Mutating a nanobody against ribosomal protein mL53

The target is large ribosomal subunit protein mL53 from Saccharomycetales: MITKYFTSAIVRMPPAGHAAKLARVFLAQIPPRQRTDIDVQFKLLNPTETAVPEIKVKFKDGTLLDVDPLTTSTREMVETFDRHSRKLQVEDALKE

The starting nanobody, numbered sequentially along its chain: EVQLVESGGGLVQAGGSLRLSCVASGIITDDNFMAWYRQPPGNERDWVATIFLDWTGYADSVKGRFTVSRDNAKNTLYLQMNSLEPEDTATYYCWDQNLGIWGQGTLVTVSS

Folding the sequences together gives this model.
Amino acid sequence: MITKYFTSAIVRMPPAGHAAKLARVFLAQIPPRQRTDIDVQFKLLNPTETAVPEIKVKFKDGTLLDVDPLTTSTREMVETFDRHSRKLQVEDALKE
Amino acid sequence: EVQLVESGGGLVQAGGSLRLSCVASGIITDDNFMAWYRQPPGNERDWVATIFLDWTGYADSVKGRFTVSRDNAKNTLYLQMNSLEPEDTATYYCWDQNLGIWGQGTLVTVSS
Repeated sequence: MITKYFTSAIVRMPPAGHAAKLARVFLAQIPPRQRTDIDVQFKLLNPTETAVPEIKVKFKDGTLLDVDPLTTSTREMVETFDRHSRKLQVEDALKE
Repeated sequence: EVQLVESGGGLVQAGGSLRLSCVASGIITDDNFMAWYRQPPGNERDWVATIFLDWTGYADSVKGRFTVSRDNAKNTLYLQMNSLEPEDTATYYCWDQNLGIWGQGTLVTVSS
């Protein structure tokens, strides 16, 4: 996962299940050197809570992207965020 | 089989402090996604604090008053609770998401 262009993330997860595992994978794929550069706010839902799980990323260009942690696979999540990161990477390469 | 055992609960005056411990019978590392939950009398289990890798997270009601920490050498998760309020009265549970297990709970009572 390309995290160079992330500025912040919101991670809201249930205590167990697919969404919890996806959120844990998301957090683990942020390299240690970037963990202080990215404002990551995470919250666990209560076991009986009906609030919707969420993984949302803000990029350096101000773009907000999210995935539905209940239905999104790890591959889909990574591709969703990497697509925008690659766009920004190309734009950076075109700058002197 | 791995078990989580909480301790450090008790009766404390409002404004006081307690430190809870959760000892795992197996090895824990930074890769363990661990949390504290609490269940007030007659209510649902509420999230309190989480630790995973370099991150910690807190419920809004406890931010600035509670601190979660971990000592992997002792296989122990801690919750430092300061400036306690009667609303913090609950049974506190340790949760490990990787293992899918809860501790038995430790009761904290905060008197006015």

All structures and binding changes here were predicted by computer, and none was measured in the lab.

The first variant changed D to Q at position 54, in the nanobody's CDR2, and the modelled interface deteriorated. D54 had formed a salt bridge with the target's R35. Glutamine still lay against that arginine but could not pair with its charge, which probably explains the loss.

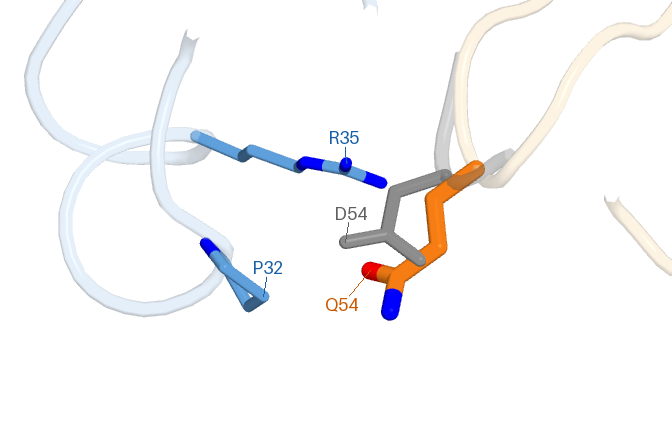
D to Q at position 54 near target P32 and R35, with the old side chain gray, the new one orange and target residues blue. Only one of the repeated predictions is pictured each time, with dashes for its possible hydrogen bonds; the discussion ignores those that don't recur across predictions.

Next came F to L at position 52, D to S at 54, W to Y at 95 and N to Y at 98. The modelled interface again deteriorated. Leucine lost phenylalanine's contact with target A28, and serine offered target R35 a hydrogen bond in place of the salt bridge. Either could have outweighed Y98's new packing against target R24.

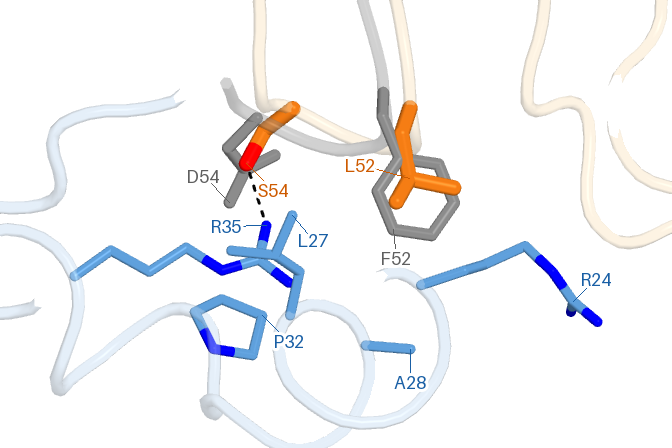
F to L at 52 and D to S at 54, with target R24, L27, A28 and R35.

With F to R at position 33 and G to M at 57, the modelled interface deteriorated sharply, and the nanobody could not be placed reliably. F33, in CDR1, had nestled among target M13, R24, F42 and L44, a largely greasy patch likely to be inhospitable to arginine.

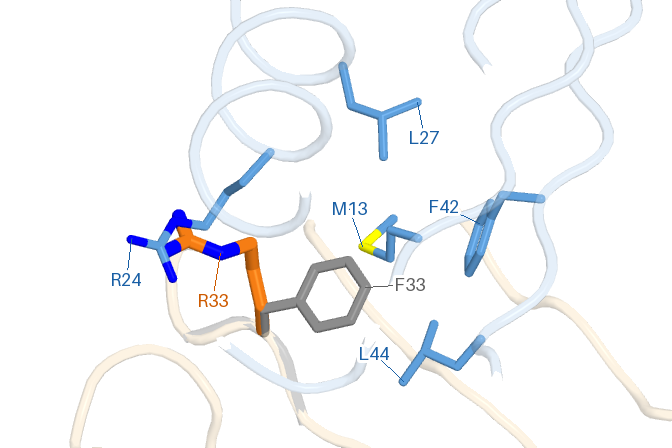
F to R at 33, overlaid on the earlier pose, with target M13, R24, F42 and L44.

F to D at position 33, on its own, also made the modelled interface deteriorate severely, leaving no trustworthy pose. Even with target R24 nearby, this site appeared to need a hydrophobic side chain.

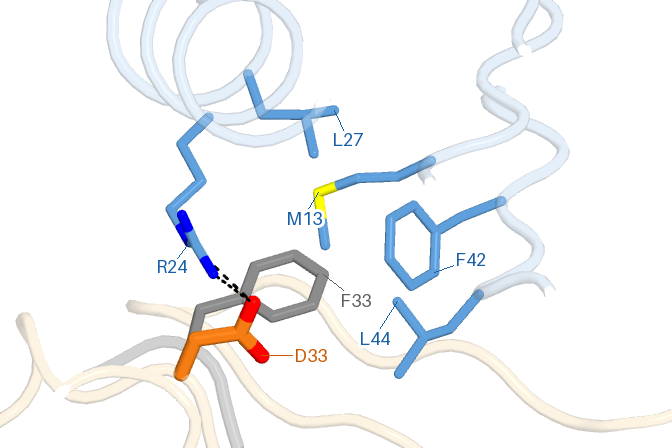
F to D at 33, with target M13, R24, F42 and L44.

Changing A to F at position 35 brought a large deterioration in the modelled interface. Alanine had only grazed target L44, whereas phenylalanine reached M13, P15 and L44. However, the nanobody's Y37 lost its hydrogen bond to the target's L45 backbone and its contact with P47, suggesting that the ring crowded its neighbours.

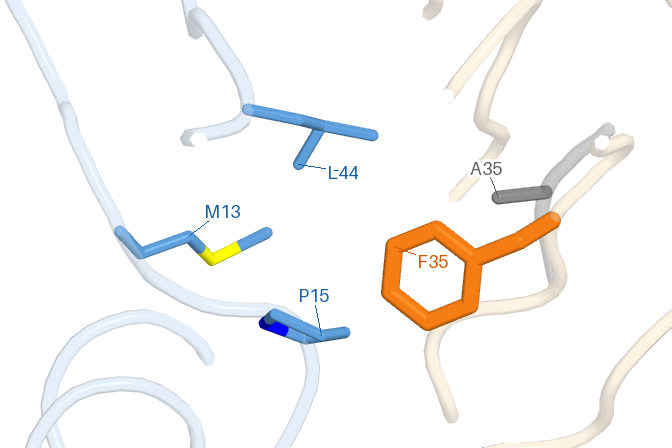
A to F at 35, with target M13, P15 and L44.

The next variant combined L to P at position 53, D to S at 54, W to P at 95 and Q to V at 97. The modelled interface deteriorated. Neither proline kept a lasting hold on the target, the salt bridge to its R35 disappeared, and CDR3 lost its hydrogen bonds to the target's P15 backbone.

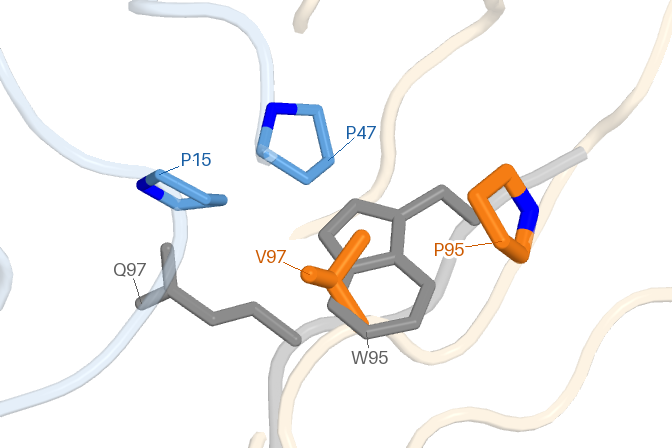
Q to V at 97 and W to P at 95 near target P15 and P47, with the old nanobody overlaid on the new pose.

After A to R at position 35, L to N at 53, G to D at 57 and N to G at 98, the modelled interface deteriorated badly. No dependable pose emerged. Charges at 35 and 57, beside the target's hydrophobic L44 and F42, are plausible but unproven causes.

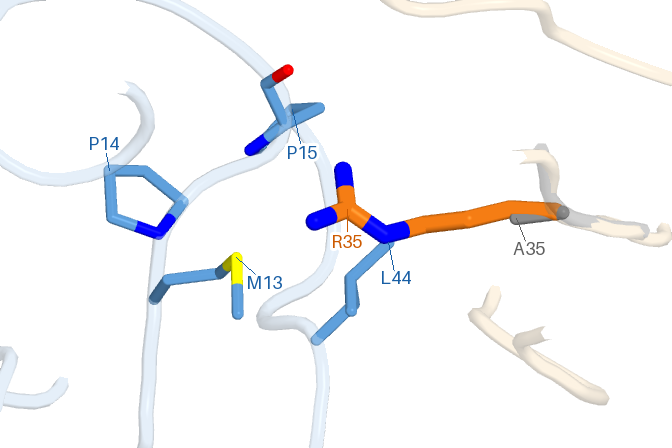
A to R at 35, overlaid on the earlier pose, with target M13, P14, P15 and L44.

Then came F to M at position 33, F to Y at 52, Q to V at 97 and G to E at 100. The modelled interface improved, making this the running best. Y52 added a hydrogen bond to the backbone of target R24, while E100, where glycine had made no lasting contact, reached target A16 and hydrogen-bonded to the G17 backbone. M33 stayed against target M13 and R24, and V97 gave up glutamine's hydrogen bonds. No single mutation could be credited.

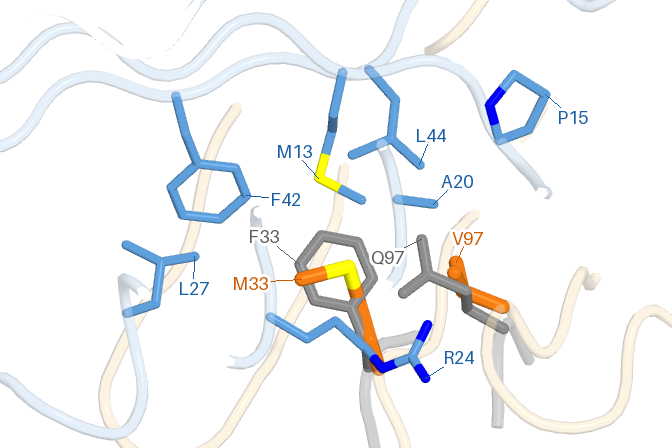
F to M at 33 and Q to V at 97, with target M13, P15, A20, R24, F42 and L44.

D to E at position 31 left the modelled interface essentially unchanged and was not kept. Neither acidic side chain engaged the target consistently.

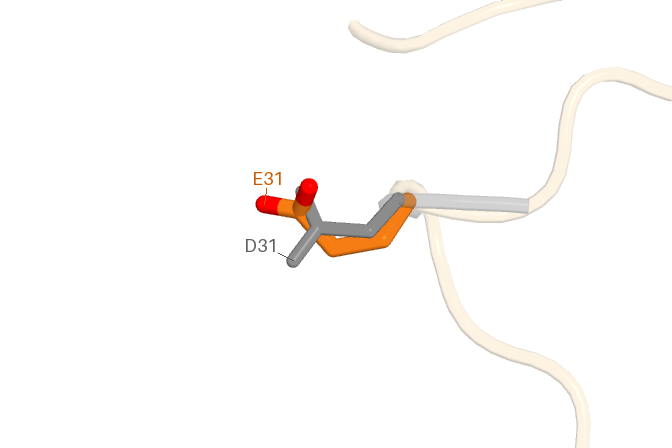
D to E at 31, with no target residue close enough to draw.

Y to L at position 52, W to D at 55, T to M at 56 and V to W at 97 together made the modelled interface deteriorate drastically, with no credible pose. W55 had touched target L27, I30, R35, V40 and F42, and a small charged aspartate would be a poor cover for that mostly nonpolar surface, though the other mutations may have contributed.

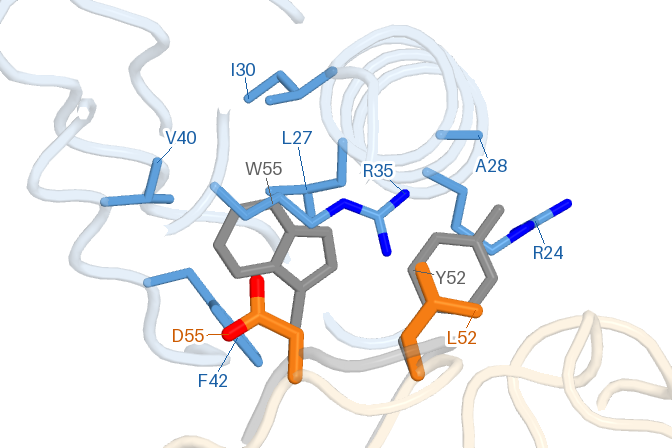
W to D at 55 and Y to L at 52, overlaid on the earlier pose, with target R24, L27, I30, R35, V40 and F42.

When D to E at position 31 was paired with T to L at 56, the modelled interface improved, and both joined the running best. Since E31 alone had made little difference, L56 was the likelier source. Like threonine, though, it only brushed target F42, so the contacts did not explain the gain.

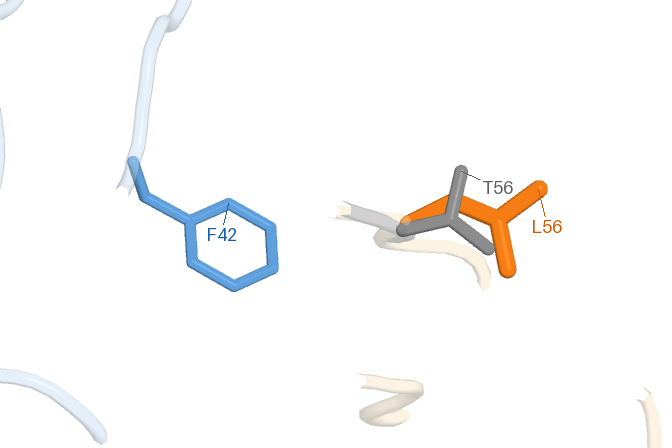
T to L at 56, with target F42.

With Y to F at position 52 and W to E at 95, the modelled interface deteriorated. Phenylalanine still lay along the target helix but lacked the hydroxyl to bond with its R24 backbone. Glutamate lost tryptophan's hydrogen bond to target P15 and most of the contact. Either loss could have mattered.

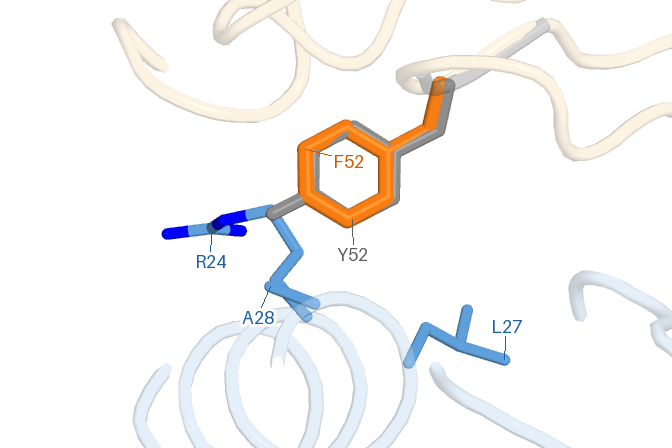
Y to F at 52, with target R24, L27 and A28.

Y to R at position 52 alone caused a steep deterioration in the modelled interface, and the pose became uncertain. Arginine removed the ring that had rested against target R24 and L27, and its charge may have been repelled by R24.

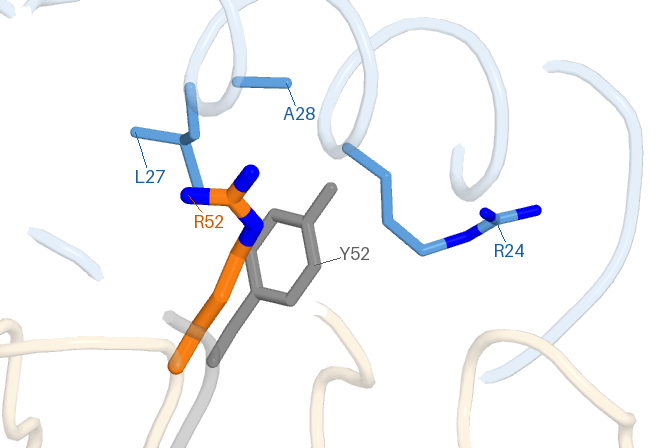
Y to R at 52, with target R24, L27 and A28.

The modelled interface improved with G to F at position 57, which entered the running best. Glycine had scarcely reached target F42, while phenylalanine settled against L27, V40 and F42. The nanobody's W55 lost its own contact with F42, but the new ring apparently more than compensated by filling a hydrophobic space between the target's helix and strand.

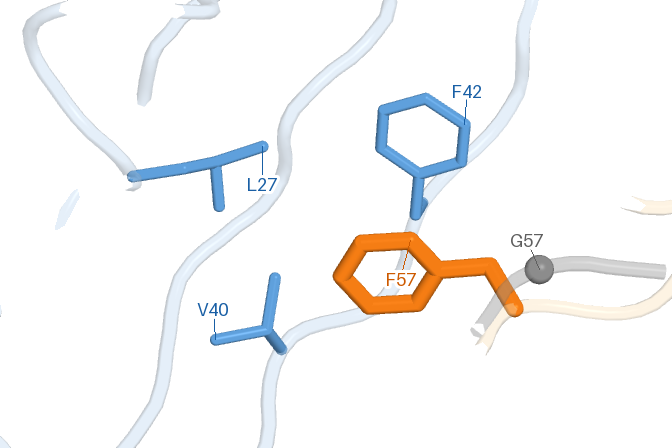
G to F at 57, with target L27, V40 and F42.

The following variant carried Y to G at position 52, W to I at 55, F to W at 57 and N to Q at 98. Its modelled interface deteriorated greatly. G52 let go of the target, I55 retained only target R35, and W57 missed target V40. The nanobody's D54 also lost its salt bridge, so much of CDR2's grip was gone.

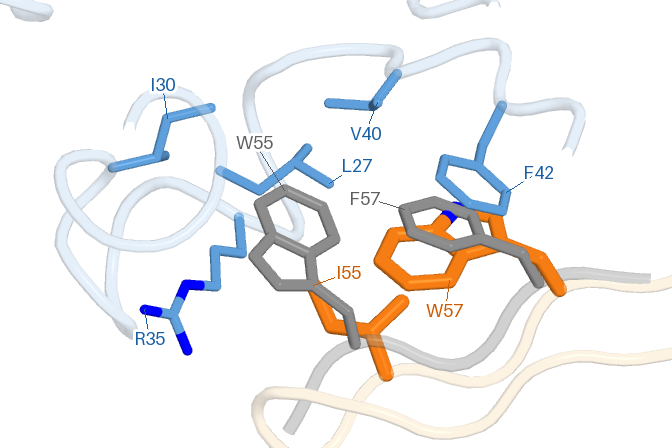
W to I at 55 and F to W at 57, with target L27, I30, R35, V40 and F42.

M to I at position 33 with T to I at 50 made the modelled interface deteriorate heavily. I50 gained target L44, but I33 lost target F42, and the nanobody's Y37 came away from target L44, L45 and P47. As with F35, added bulk near L44 may have displaced the framework.

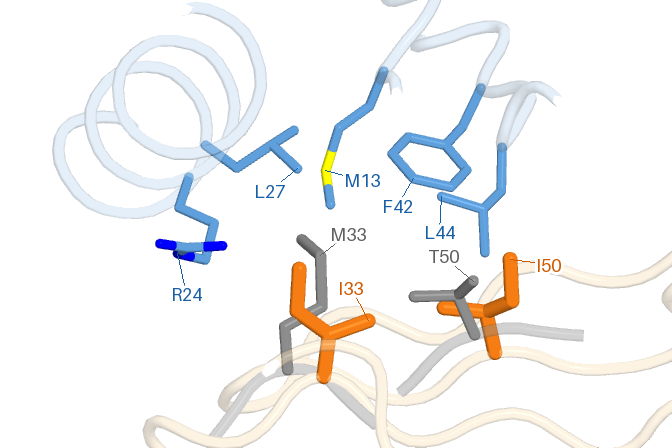
M to I at 33 and T to I at 50, with target M13, R24, F42 and L44.

After W to F at position 55, the modelled interface held roughly steady, and tryptophan was retained. Phenylalanine kept target L27 and R35 but lost I30, V40 and the hydrogen bond to the L27 backbone. A smaller aromatic ring seemed sufficient, at least with F57 nearby.

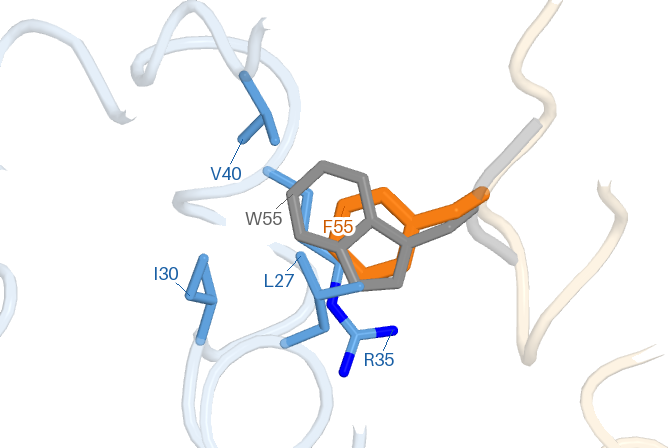
W to F at 55, with target L27, I30, R35 and V40.

Combining T to I at position 50, Y to E at 52, F to M at 57 and W to L at 95 produced a major deterioration in the modelled interface. E52 made no stable contact, M57 lost target V40, and L95 could not hydrogen-bond to target P15. I50 again reached target L44, while the nanobody's D46 and W47 lost their hydrogen bonds to target N46.

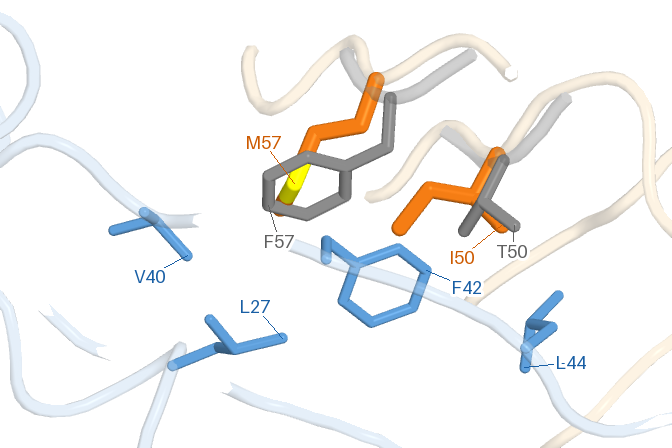
F to M at 57 and T to I at 50, with target L27, V40, F42 and L44.

L to F at position 53 left the modelled interface about the same and was not adopted. Both side chains leaned on target A28, and the larger ring found no further partner.

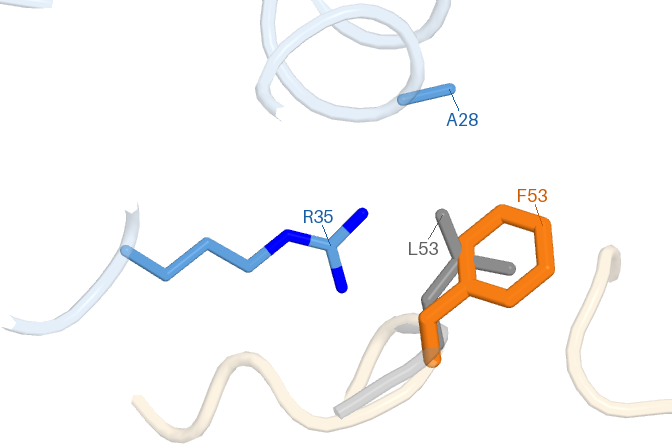
L to F at 53, with target A28 and R35.

The best design overall therefore carried E31, M33, Y52, L56, F57, V97 and E100. Its modelled interface was confidently predicted and greatly improved over the start.

Its sequence: EVQLVESGGGLVQAGGSLRLSCVASGIITDENMMAWYRQPPGNERDWVATIYLDWLFYADSVKGRFTVSRDNAKNTLYLQMNSLEPEDTATYYCWDVNLEIWGQGTLVTVSS

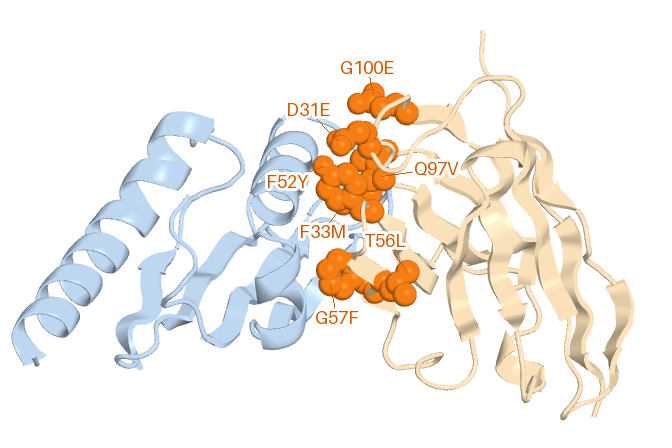
The final complex, with the target pale blue, the nanobody pale orange and side chains that differ from the start as orange spheres.

For this target, the predictions favored an aromatic CDR2: tyrosine at 52 against the target's R24, L27 and A28, tryptophan or phenylalanine at 55 beside L27 and R35, and phenylalanine at 57 against L27, V40 and F42. They also favored aspartate at 54 to pair with target R35, and a hydrophobic methionine or phenylalanine at 33 against target M13 and R24. W95 at the target's P15 belonged to every running best, although it was never replaced alone.

The predictions disfavored charge at nanobody positions 33 and 52, and bulk at 35 and possibly 50. Small residues at those last two positions appeared to leave room for the framework's Y37, D46 and W47 to hold the target from L44 to P47.